# Designing a minibinder for a cytokinin phosphoribohydrolase

The target is cytokinin riboside 5'-monophosphate phosphoribohydrolase from Hyphomicrobiales. Its site consists of a β-strand, the loop leading into it and neighboring helices. All effects on binding described here are computed from structural models, and neither the structures nor the outcomes have been checked by experiment.

Target sequence: MARPKTICVFCGAKSGNDESFIDAATELGDAIGLEGMALLYGGGAEGLMGAVARAAAEHGSLVTAVMPRFLADRIPMLAAPHEIVIVPDMHTRKRIMFERADAFVALPGGIGTIEELTEVVTLHKLEQQRKPLVFANVKGFWQPLLQLFSHLERSGFISDDLMSKCLVADTPSAILPMLREFSANAVGHAANAVSPAWCSR

Starting binder, 82 residues: SKIDNVNVDISIFGVSEEDVKRILSKHLKELLKKGVKRVSLEKISEKFFIFRIIFPGKDAEKVEKALKKFLKKVFKEVEELQ

In silico complex, binder last:
């Protein structure tokens, strides 16, 4: 009776300016549900957050929303979440999400999404957690951030070893296979197939 | 889905047991009318509690509005005591 793998998704509360962002969120949610995995997310009802949650729930995923109390009026109650965890603040929200997740995916998003994913990367650096993070690089959305990380590496502030645990998927369909291969197999299978941007500076 | 319950866990910090019970009791009546199956309050530490609410997923639409009002009122009172 192993519990299903829990995928924590960080993404925008808005839809952004490109249909491919919503399509990627929906495709990821569908895949999570069809593979019998659980979804953990920030609880938003709109934008990419709503899209991934609804898609996962429609395929029978166990969906958990973790929300800070000051956003209580935005709880997505209907068919999406099976569990809603209300916490006092954003720091507690992240701690719960980091503790419960088996893996992380960053879909497109704004400042809040960036804060969340960089905290995961920082925890990798400090060896406080070893769970994989996949950047869903929809139409190159994360390329500017990856270029910033390359700059930090070249400038001597982060190591190349740190970034080897941050995976880049250029298509939504690559995300879950990549996470499975990171967990199950020797380094270098799905991860290397979809991360040329970091190597090519 | 065959799993028909929604489980809401609410973390409440920074107030006494007496105050949290008073605040929850004050606002819980309207929520219970909407199909909530069970509620419970667990003390984690002196000023940290988890309040749990369980309701059938089929009732989510009618519970959602009442739950949002309940949470808003509860958190407002908790914040005012801090």
């Amino acid at each position: 009776m192993a519990r299903p793998k829990t995928i924590c998704v960080f993404c925008g509360a808005k839809s952004g300016n490109d249909e491919s962002f919503i399509d990627a969120a929906t495709e990821l949610g569908d895949a999570i549900g069809l593979e019998g995995m659980a979804l953990l997310y920030g609880g938003g009802a709109e934008g990419l957050m709503g899209a991934v949650a609804r898609a996962a729930a429609e395929h029978g995923s166990l969906v958990t929303a973790v929300m800070p109390r000051f956003l209580a009026d935005r709880i997505p109650m209907l068919a999406a979440p099976h569990e809603i965890v209300i916490v006092p603040d954003m720091h507690t929200r992240k701690r719960i999400m980091f503790e419960r997740a088996d893996a992380f995916v960053a879909l497109p998003g704004g400042i809040g999404t960036i804060e969340e994913l960089t905290e995961v990367v920082t925890l990798h650096k400090l060896e406080q957690q070893r769970k994989p993070l996949v950047f869903a690089n929809v139409k190159g959305f994360w390329q500017p951030l990856l270029q910033l990380f390359s700059h930090l590496e070249r400038s001597g502030f982060i190591s190349d070893d740190l970034m080897s645990k941050c995976l880049v998927a250029d298509t939504p369909s690559a995300i879950l296979p990549m996470l499975r291969e990171f967990s199950a197999n020797a380094v270098g299978h799905a991860a290397n197939a979809v991360s040329p941007a970091w190597c090519s500076r | 889905s065959k799993i028909d319950n929604v489980n809401v866990d609410i973390s409440i910090f920074g107030v006494s047991e007496e105050d949290v019970k008073r605040i929850l009791s004050k606002h819980l009546k309207e929520l219970l009318k909407k199909g909530v199956k069970r509620v419970s309050l667990e003390k984690i530490s002196e000023k940290f509690f988890i309040f749990r609410i369980i309701f059938p997923g089929k009732d989510a639409e009618k519970v959602e509005k009442a739950l949002k009002k309940f949470l808003k009122k509860v958190f407002k009172e908790v914040e005012e005591l801090q």

The binder's first strand pairs with target His82, Ile84 and Ile86, while its second helix lies against the target between Arg69 and Met77. Each candidate is made from the best design so far, the incumbent, and compared with it. Residues belong to the binder unless marked as the target's.

## 1. Glu64 to Asp, Lys68 to Thr, Phe75 to Tyr

On the second helix, Glu64 touches target Met77, Lys68 hydrogen-bonds to the backbone of target Asp73 and Ile75, and Phe75 rests on target Arg69 and Ile86. Is the target predicted to be bound less tightly after these substitutions?

Yes, far less tightly, so the incumbent stays. The candidate cannot be placed reliably on the target, and no single substitution can be blamed.

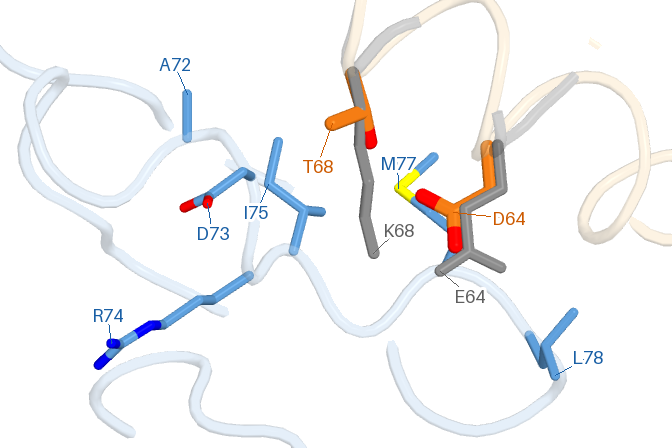
Lys68 to Thr and Glu64 to Asp are overlaid on the earlier pose near target Asp73 and Met77, with old side chains gray, new ones orange and target residues blue. The close-ups each come from a single predicted structure, whose polar contacts are dashed; the text goes by what most predictions agree on, which may be fewer bonds.

## 2. Ile3 to Val, Asn7 to Asp, Glu79 to Ile

Loop residue Ile3 grazes target His82, strand residue Asn7 pairs with target His82 and Ile84, and helix residue Glu79 just reaches target Arg69. Suppose these substitutions were present. Would the predicted binding be poorer?

Yes, much poorer, and they are dropped. No dependable pose emerges. Asp7 might repel target Glu83, but its effect is not isolated.

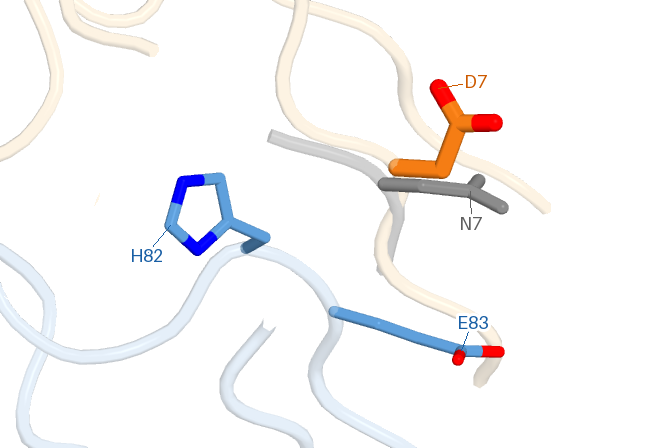
Asn7 to Asp is overlaid on the earlier pose beside target His82 and Glu83.

## 3. Lys68 to Ile

Lys68 lies against target Asp73 and Ile75, hydrogen-bonding to their backbone. Is isoleucine here good or bad for predicted binding?

Neither, so lysine stays. Ile68 keeps only the packing against target Asp73, which suggests that those hydrogen bonds contribute little.

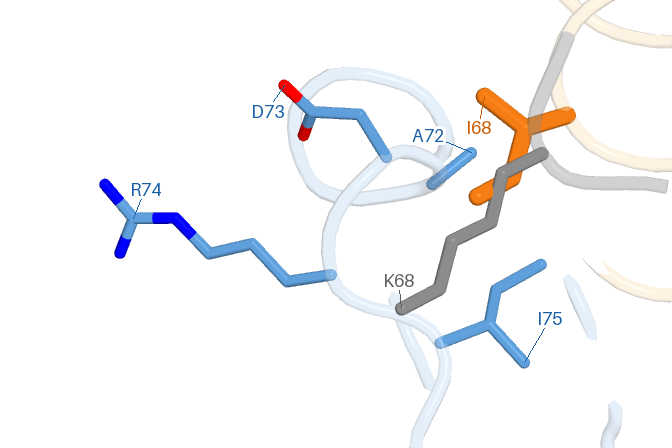
Lys68 to Ile is shown with target Asp73 and Ile75.

## 4. Asp9 to Ile, Ser11 to Glu, Phe13 to Tyr

Along the first strand, Asp9 pairs with target Ile84 and Ile86 near the like-charged target Glu83. Ser11 hydrogen-bonds to target Ile86, and Phe13 rests on target Pro88. How is predicted binding affected by these substitutions?

Very positively, and this candidate becomes the incumbent. The backbone pairing holds, Ile9 packs against target Glu83 and Val85, Glu11 meets target Val87, and Tyr13 stays on target Pro88. Trading charge repulsion for hydrophobic contact plausibly helps, though the substitutions share the credit.

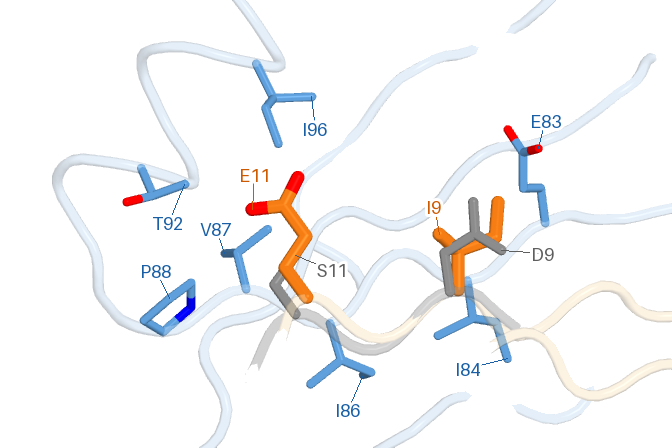
Asp9 to Ile and Ser11 to Glu appear with target Glu83, Ile86 and Val87.

## 5. Gly57 to Arg

Gly57, in the second helix, has no lasting contact with the target. Is the target predicted to be bound less tightly with arginine here?

No, more tightly, and Arg57 is carried forward. It hydrogen-bonds to the backbone of target Ala79, Ala80 and Pro81. Its long side chain, tipped with hydrogen-bond donors, probably suits this loop's carbonyl oxygens.

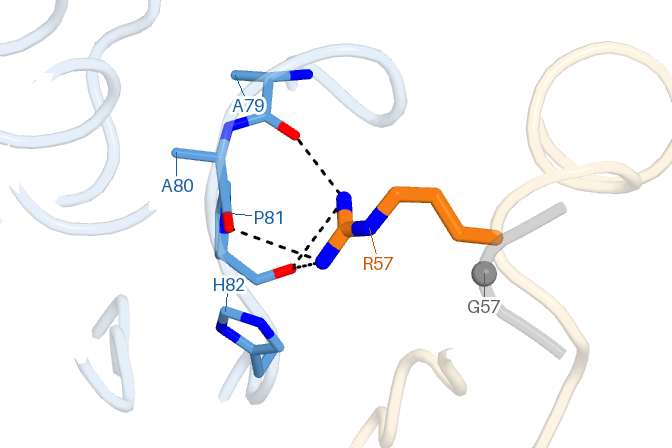
Gly57 to Arg is shown with target Ala79, Ala80 and Pro81.

## 6. Ile3 to Arg

In the incumbent, loop residue Ile3 makes no consistent target contact. Suppose arginine were present. Would we expect a poorer binder?

No, one about as good as before, so Ile3 stays. Arg3 hydrogen-bonds to the backbone of target Gly60 and touches target Leu62 and His82. The cost of ordering a flexible loop may offset these contacts.

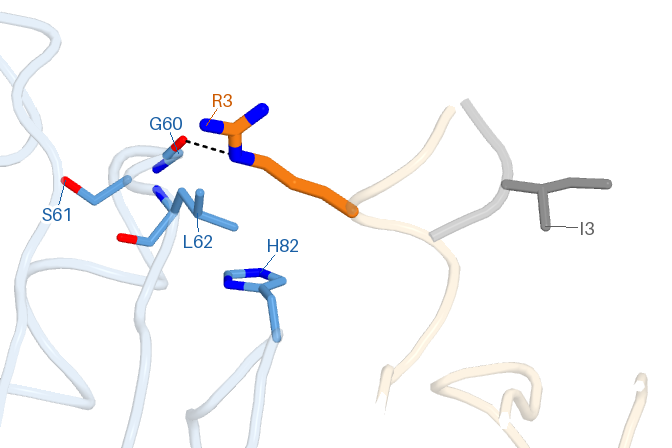
Ile3 to Arg appears near target Gly60, Leu62 and His82, with the old binder overlaid on the new pose.

## 7. Asn5 to Ser, Ile9 to Val, Glu79 to Arg

Strand residue Asn5 brushes target His82, Ile9 packs against target Val85, and Glu79 now forms a salt bridge with target Arg69. Are these substitutions good or bad for modeled binding?

Neither, and the incumbent stands. Ser5 still brushes target His82, and Val9 touches target Glu83 and Val85. Arg79 puts a like charge beside target Arg69, while Val8 and Phe75 lose some packing. The salt bridge appears dispensable, unless the other substitutions compensate.

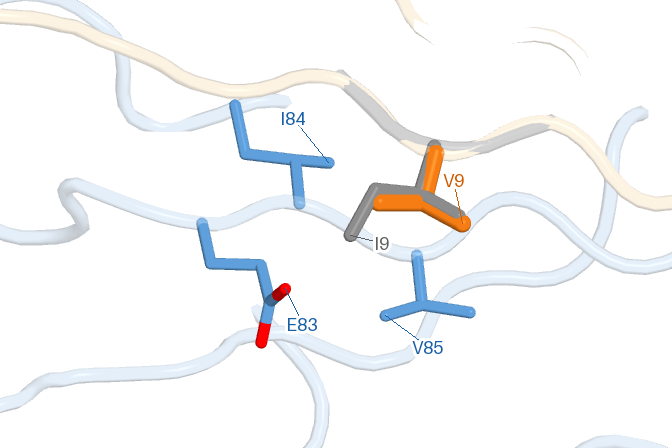
Ile9 to Val is shown with target Glu83, Ile84 and Val85.

## 8. Glu11 to Arg

Glu11 pairs with target Ile86 and lies against target Val87. How is predicted binding affected by reversing its charge?

Very negatively, so Glu11 stays. The strand slips: Arg11 forms a salt bridge with target Glu83 but also approaches the positive target Arg100, while Ile9 gives up target Ile86 and pairs with target His82. The altered register and the repulsion probably outweigh the new bridge.

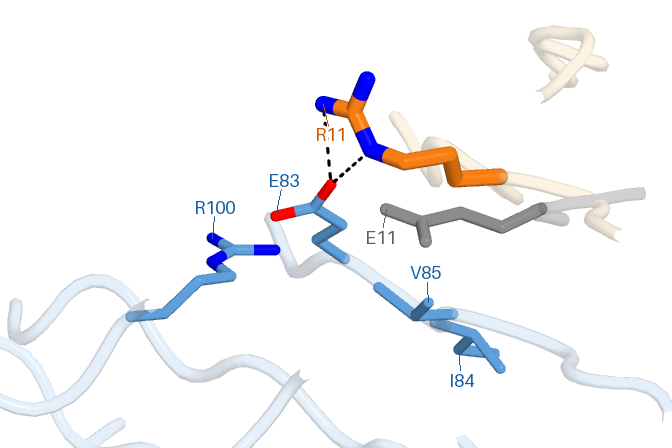
Glu11 to Arg appears near target Glu83, Val85 and Arg100, with the old binder overlaid on the new pose.

## 9. Glu61 to Tyr

Glu61, on the second helix, has no regular partner on the target. Is the target predicted to be bound less tightly with tyrosine here?

No, about equally tightly, and the incumbent remains. Tyr61 only skims target Leu78, probably burying too little surface to matter. New packing by Ile3 and Lys68 brings no evident benefit.

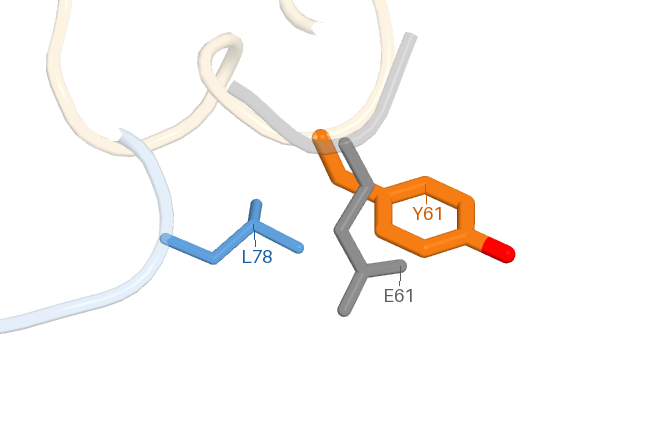
Glu61 to Tyr is shown with target Leu78.

## 10. Ile10 to Ser

Strand residue Ile10 packs against target Ile86. Suppose serine were present. Would we expect a poorer binder?

Yes, a far poorer one, so Ile10 stays. Ser10 hardly reaches target Ile86, Asn7 loses its pairing with target His82, and Val8 leaves target Ile84. Although Glu11 gains contact with target Pro88, the strand seems to need hydrophobic bulk at position 10 to seat it.

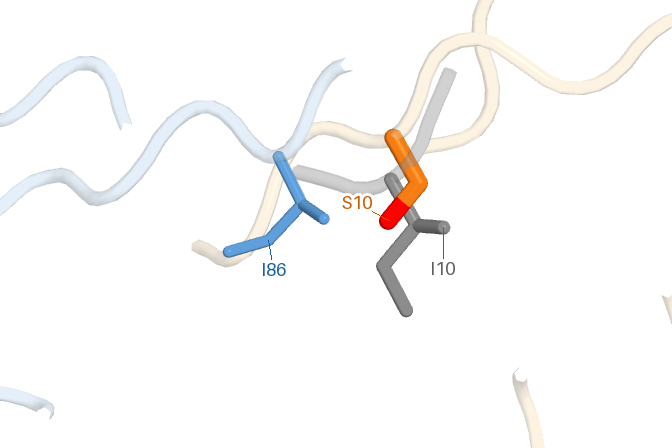
Ile10 to Ser is shown with target Ile86.

## 11. Ile9 to Lys, Arg57 to Lys, Lys68 to Phe

Ile9 touches target Val85, Arg57 hydrogen-bonds to the target loop, and Lys68 contacts target Asp73 and Ile75. Are these substitutions good or bad for predicted binding?

Bad, and none is kept. Lys9 retains its strand contacts but sits near target Arg100. Lys57 exchanges the bond to target Pro81 for one to target His82, and Phe68 lies on target Ala72, Asp73 and Arg74. Repulsion at position 9 is one possible cause.

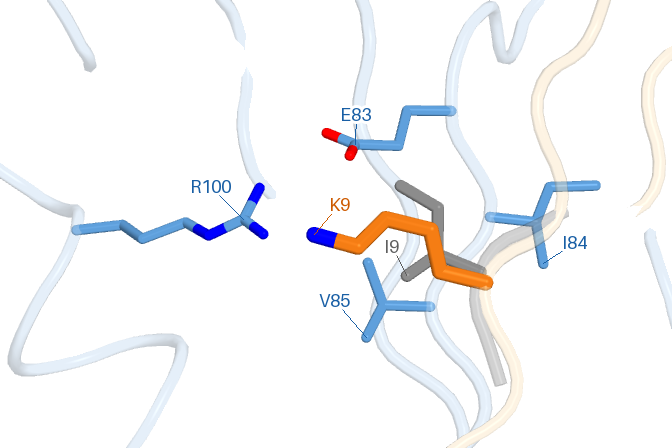
Ile9 to Lys is shown with target Glu83, Val85 and Arg100.

## 12. Asn7 to Gln, Lys68 to Asn, Glu79 to Tyr

Asn7 pairs with the target strand and touches target Glu83, Lys68 contacts target Asp73 and Ile75, and Glu79 bridges to target Arg69. How is computed binding affected by these substitutions?

Negatively, so the incumbent holds. Gln7 keeps only the backbone pairing, Asn68 loses the bond to target Ile75, and Tyr79 forfeits the salt bridge. Similar losses at 68 and 79 are tolerated in candidates 3 and 7, so Gln7 or the accumulated losses may be responsible.

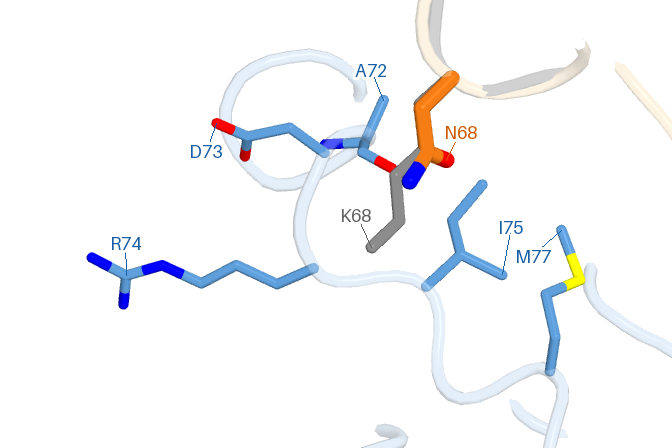
Lys68 to Asn is shown with target Asp73, Ile75 and Met77.

## 13. Asn7 to Asp, Glu11 to Ser, Ala60 to Ile

Asn7 and Glu11 pair with the target strand, while helix residue Ala60 sits against target Leu78. Is the target predicted to be bound less tightly after these substitutions?

Yes, less tightly, and they are discarded. The strand slides much as in candidate 8. Asp7 loses its pairing with target Ile84, Ser11 hydrogen-bonds to target Glu83, and Ile60 meets target Met77 and Ala79. The slip may explain the result, but its cause is unclear, since the starting binder holds its register with Ser11.

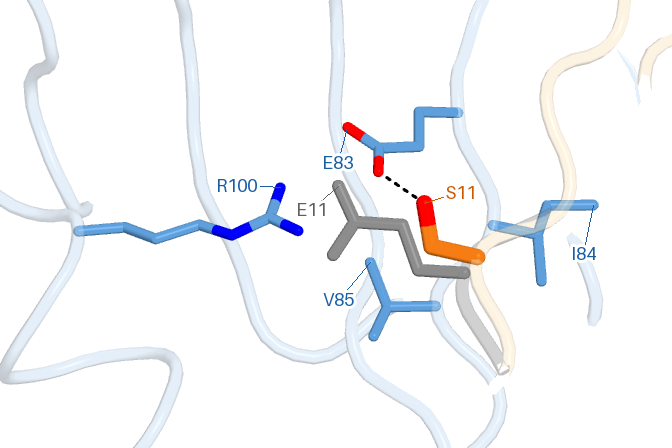
Glu11 to Ser appears near target Glu83, Ile84 and Val85, with the old binder overlaid on the new pose.

## 14. Glu11 to Asp

Glu11 contacts target Ile86 and Val87. Suppose the shorter aspartate were present. Would we expect a poorer binder?

Yes, a poorer one, so Glu11 remains. Asp11 has the same partners, so the contacts do not explain the difference. With charge unchanged, glutamate's greater reach or better fit to a β-strand may matter.

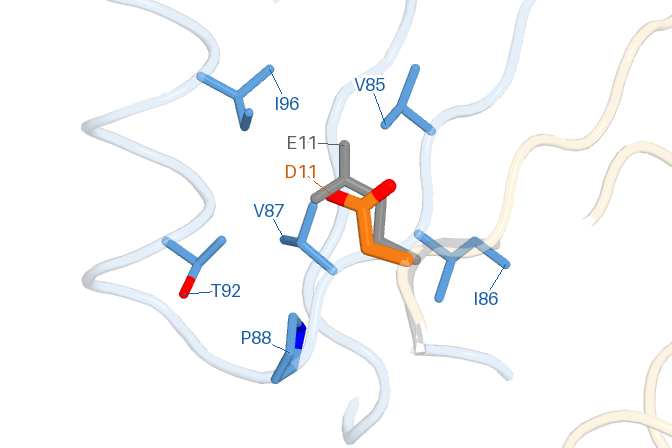
Glu11 to Asp is shown with target Ile86, Val87 and Pro88.

## 15. Asp4 to Ala

Loop residue Asp4 makes only glancing contact with target His82. Is alanine here good or bad for predicted binding?

Bad, and Asp4 stays. Ala4 has no stable contact, Val8 leaves target Ile84, and Arg57 loses its bond to target Pro81, although Glu11, Phe48 and Val63 gain packing. Aspartate may help indirectly by shaping the loop before the strand.

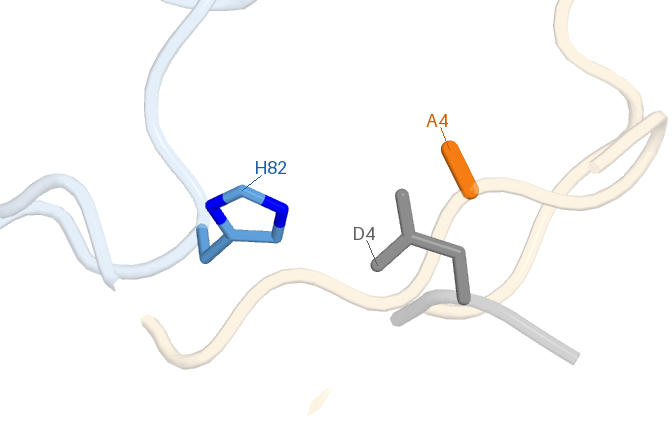
Asp4 to Ala is shown with target His82.

## 16. Ile9 to Val

Ile9 pairs with target Ile84 and Ile86 and touches target Val85. How is modeled binding affected by valine alone?

It isn't, really, so Ile9 stays. Val9 preserves those contacts and touches target Glu83. Nearby, Asn7 gains a hydrogen bond to target Glu83, while Val8 leaves target Ile84. Either β-branched hydrophobic residue seems to suit position 9.

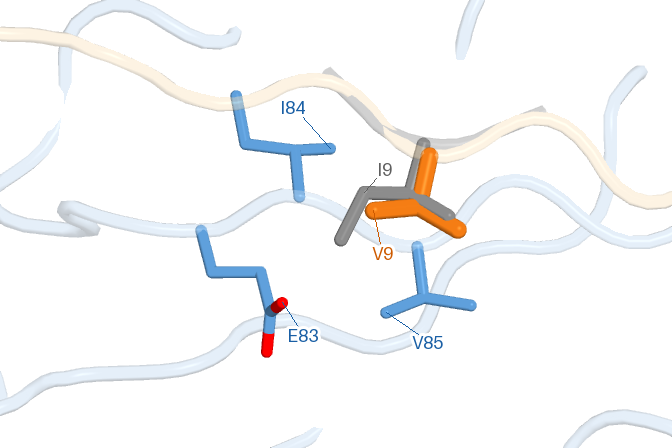
Ile9 to Val appears beside target Glu83, Ile84 and Val85.

## 17. Val78 to Ile

Val78, on the second helix, makes no sustained target contact. Is the target predicted to be bound less tightly with isoleucine here?

No, more tightly, and this candidate becomes the incumbent. Ile78 also lacks a steady partner, though Glu64 gains packing against target Pro76. The contacts offer no direct explanation; the larger side chain may adjust how the helix sits.

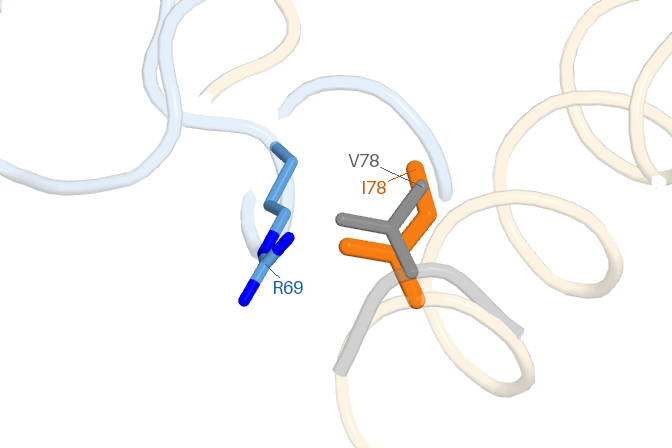
Val78 to Ile is shown with target Arg69.

## The best design and what the target favors

Candidate 17 is the best overall, carrying Asp9 to Ile, Ser11 to Glu, Phe13 to Tyr, Gly57 to Arg and Val78 to Ile. It is predicted to bind far better than the starting binder, and its interface is modeled with confidence.

Final sequence: SKIDNVNVIIEIYGVSEEDVKRILSKHLKELLKKGVKRVSLEKISEKFFIFRIIFPRKDAEKVEKALKKFLKKVFKEIEELQ

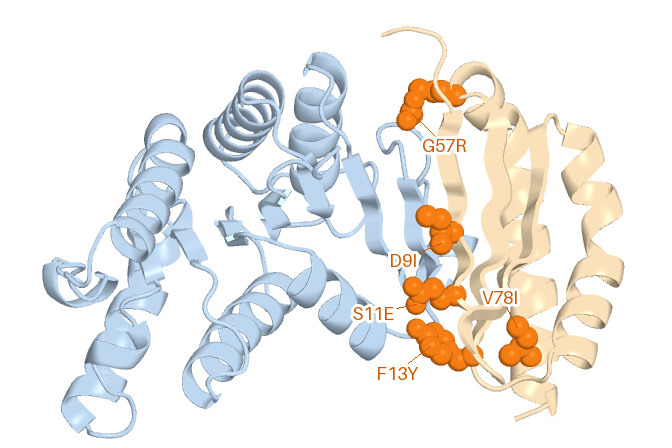
The whole final complex shows the target in pale blue, the binder in pale orange and the side chains that differ from the start as orange spheres.

The predictions favor a binder strand whose residues 7, 9 and 11 pair with target His82, Ile84 and Ile86. Hydrophobic side chains support that pairing: Val8 and Ile10 against target Ile86, and isoleucine or valine at 9 against target Val85. Glutamate is preferred at 11, and an aromatic ring at 13 covers target Pro88.

On the helix, they favor arginine at 57 to engage the target loop's backbone, and isoleucine over valine at 78. Ala60 and Leu67, with strand residue Phe55, gather around target Leu78, while Leu71 and Phe75 meet target Ile86 and Arg69 respectively, though none of these is tested alone. Positions 3, 61 and 68 each tolerate the single substitution tried.

The predictions argue against serine at 10, arginine or aspartate at 11, and alanine at 4. Less certainly, they disfavor charge at 9, where an acid meets target Glu83 and a base meets target Arg100, as well as changes that slide the strand out of register.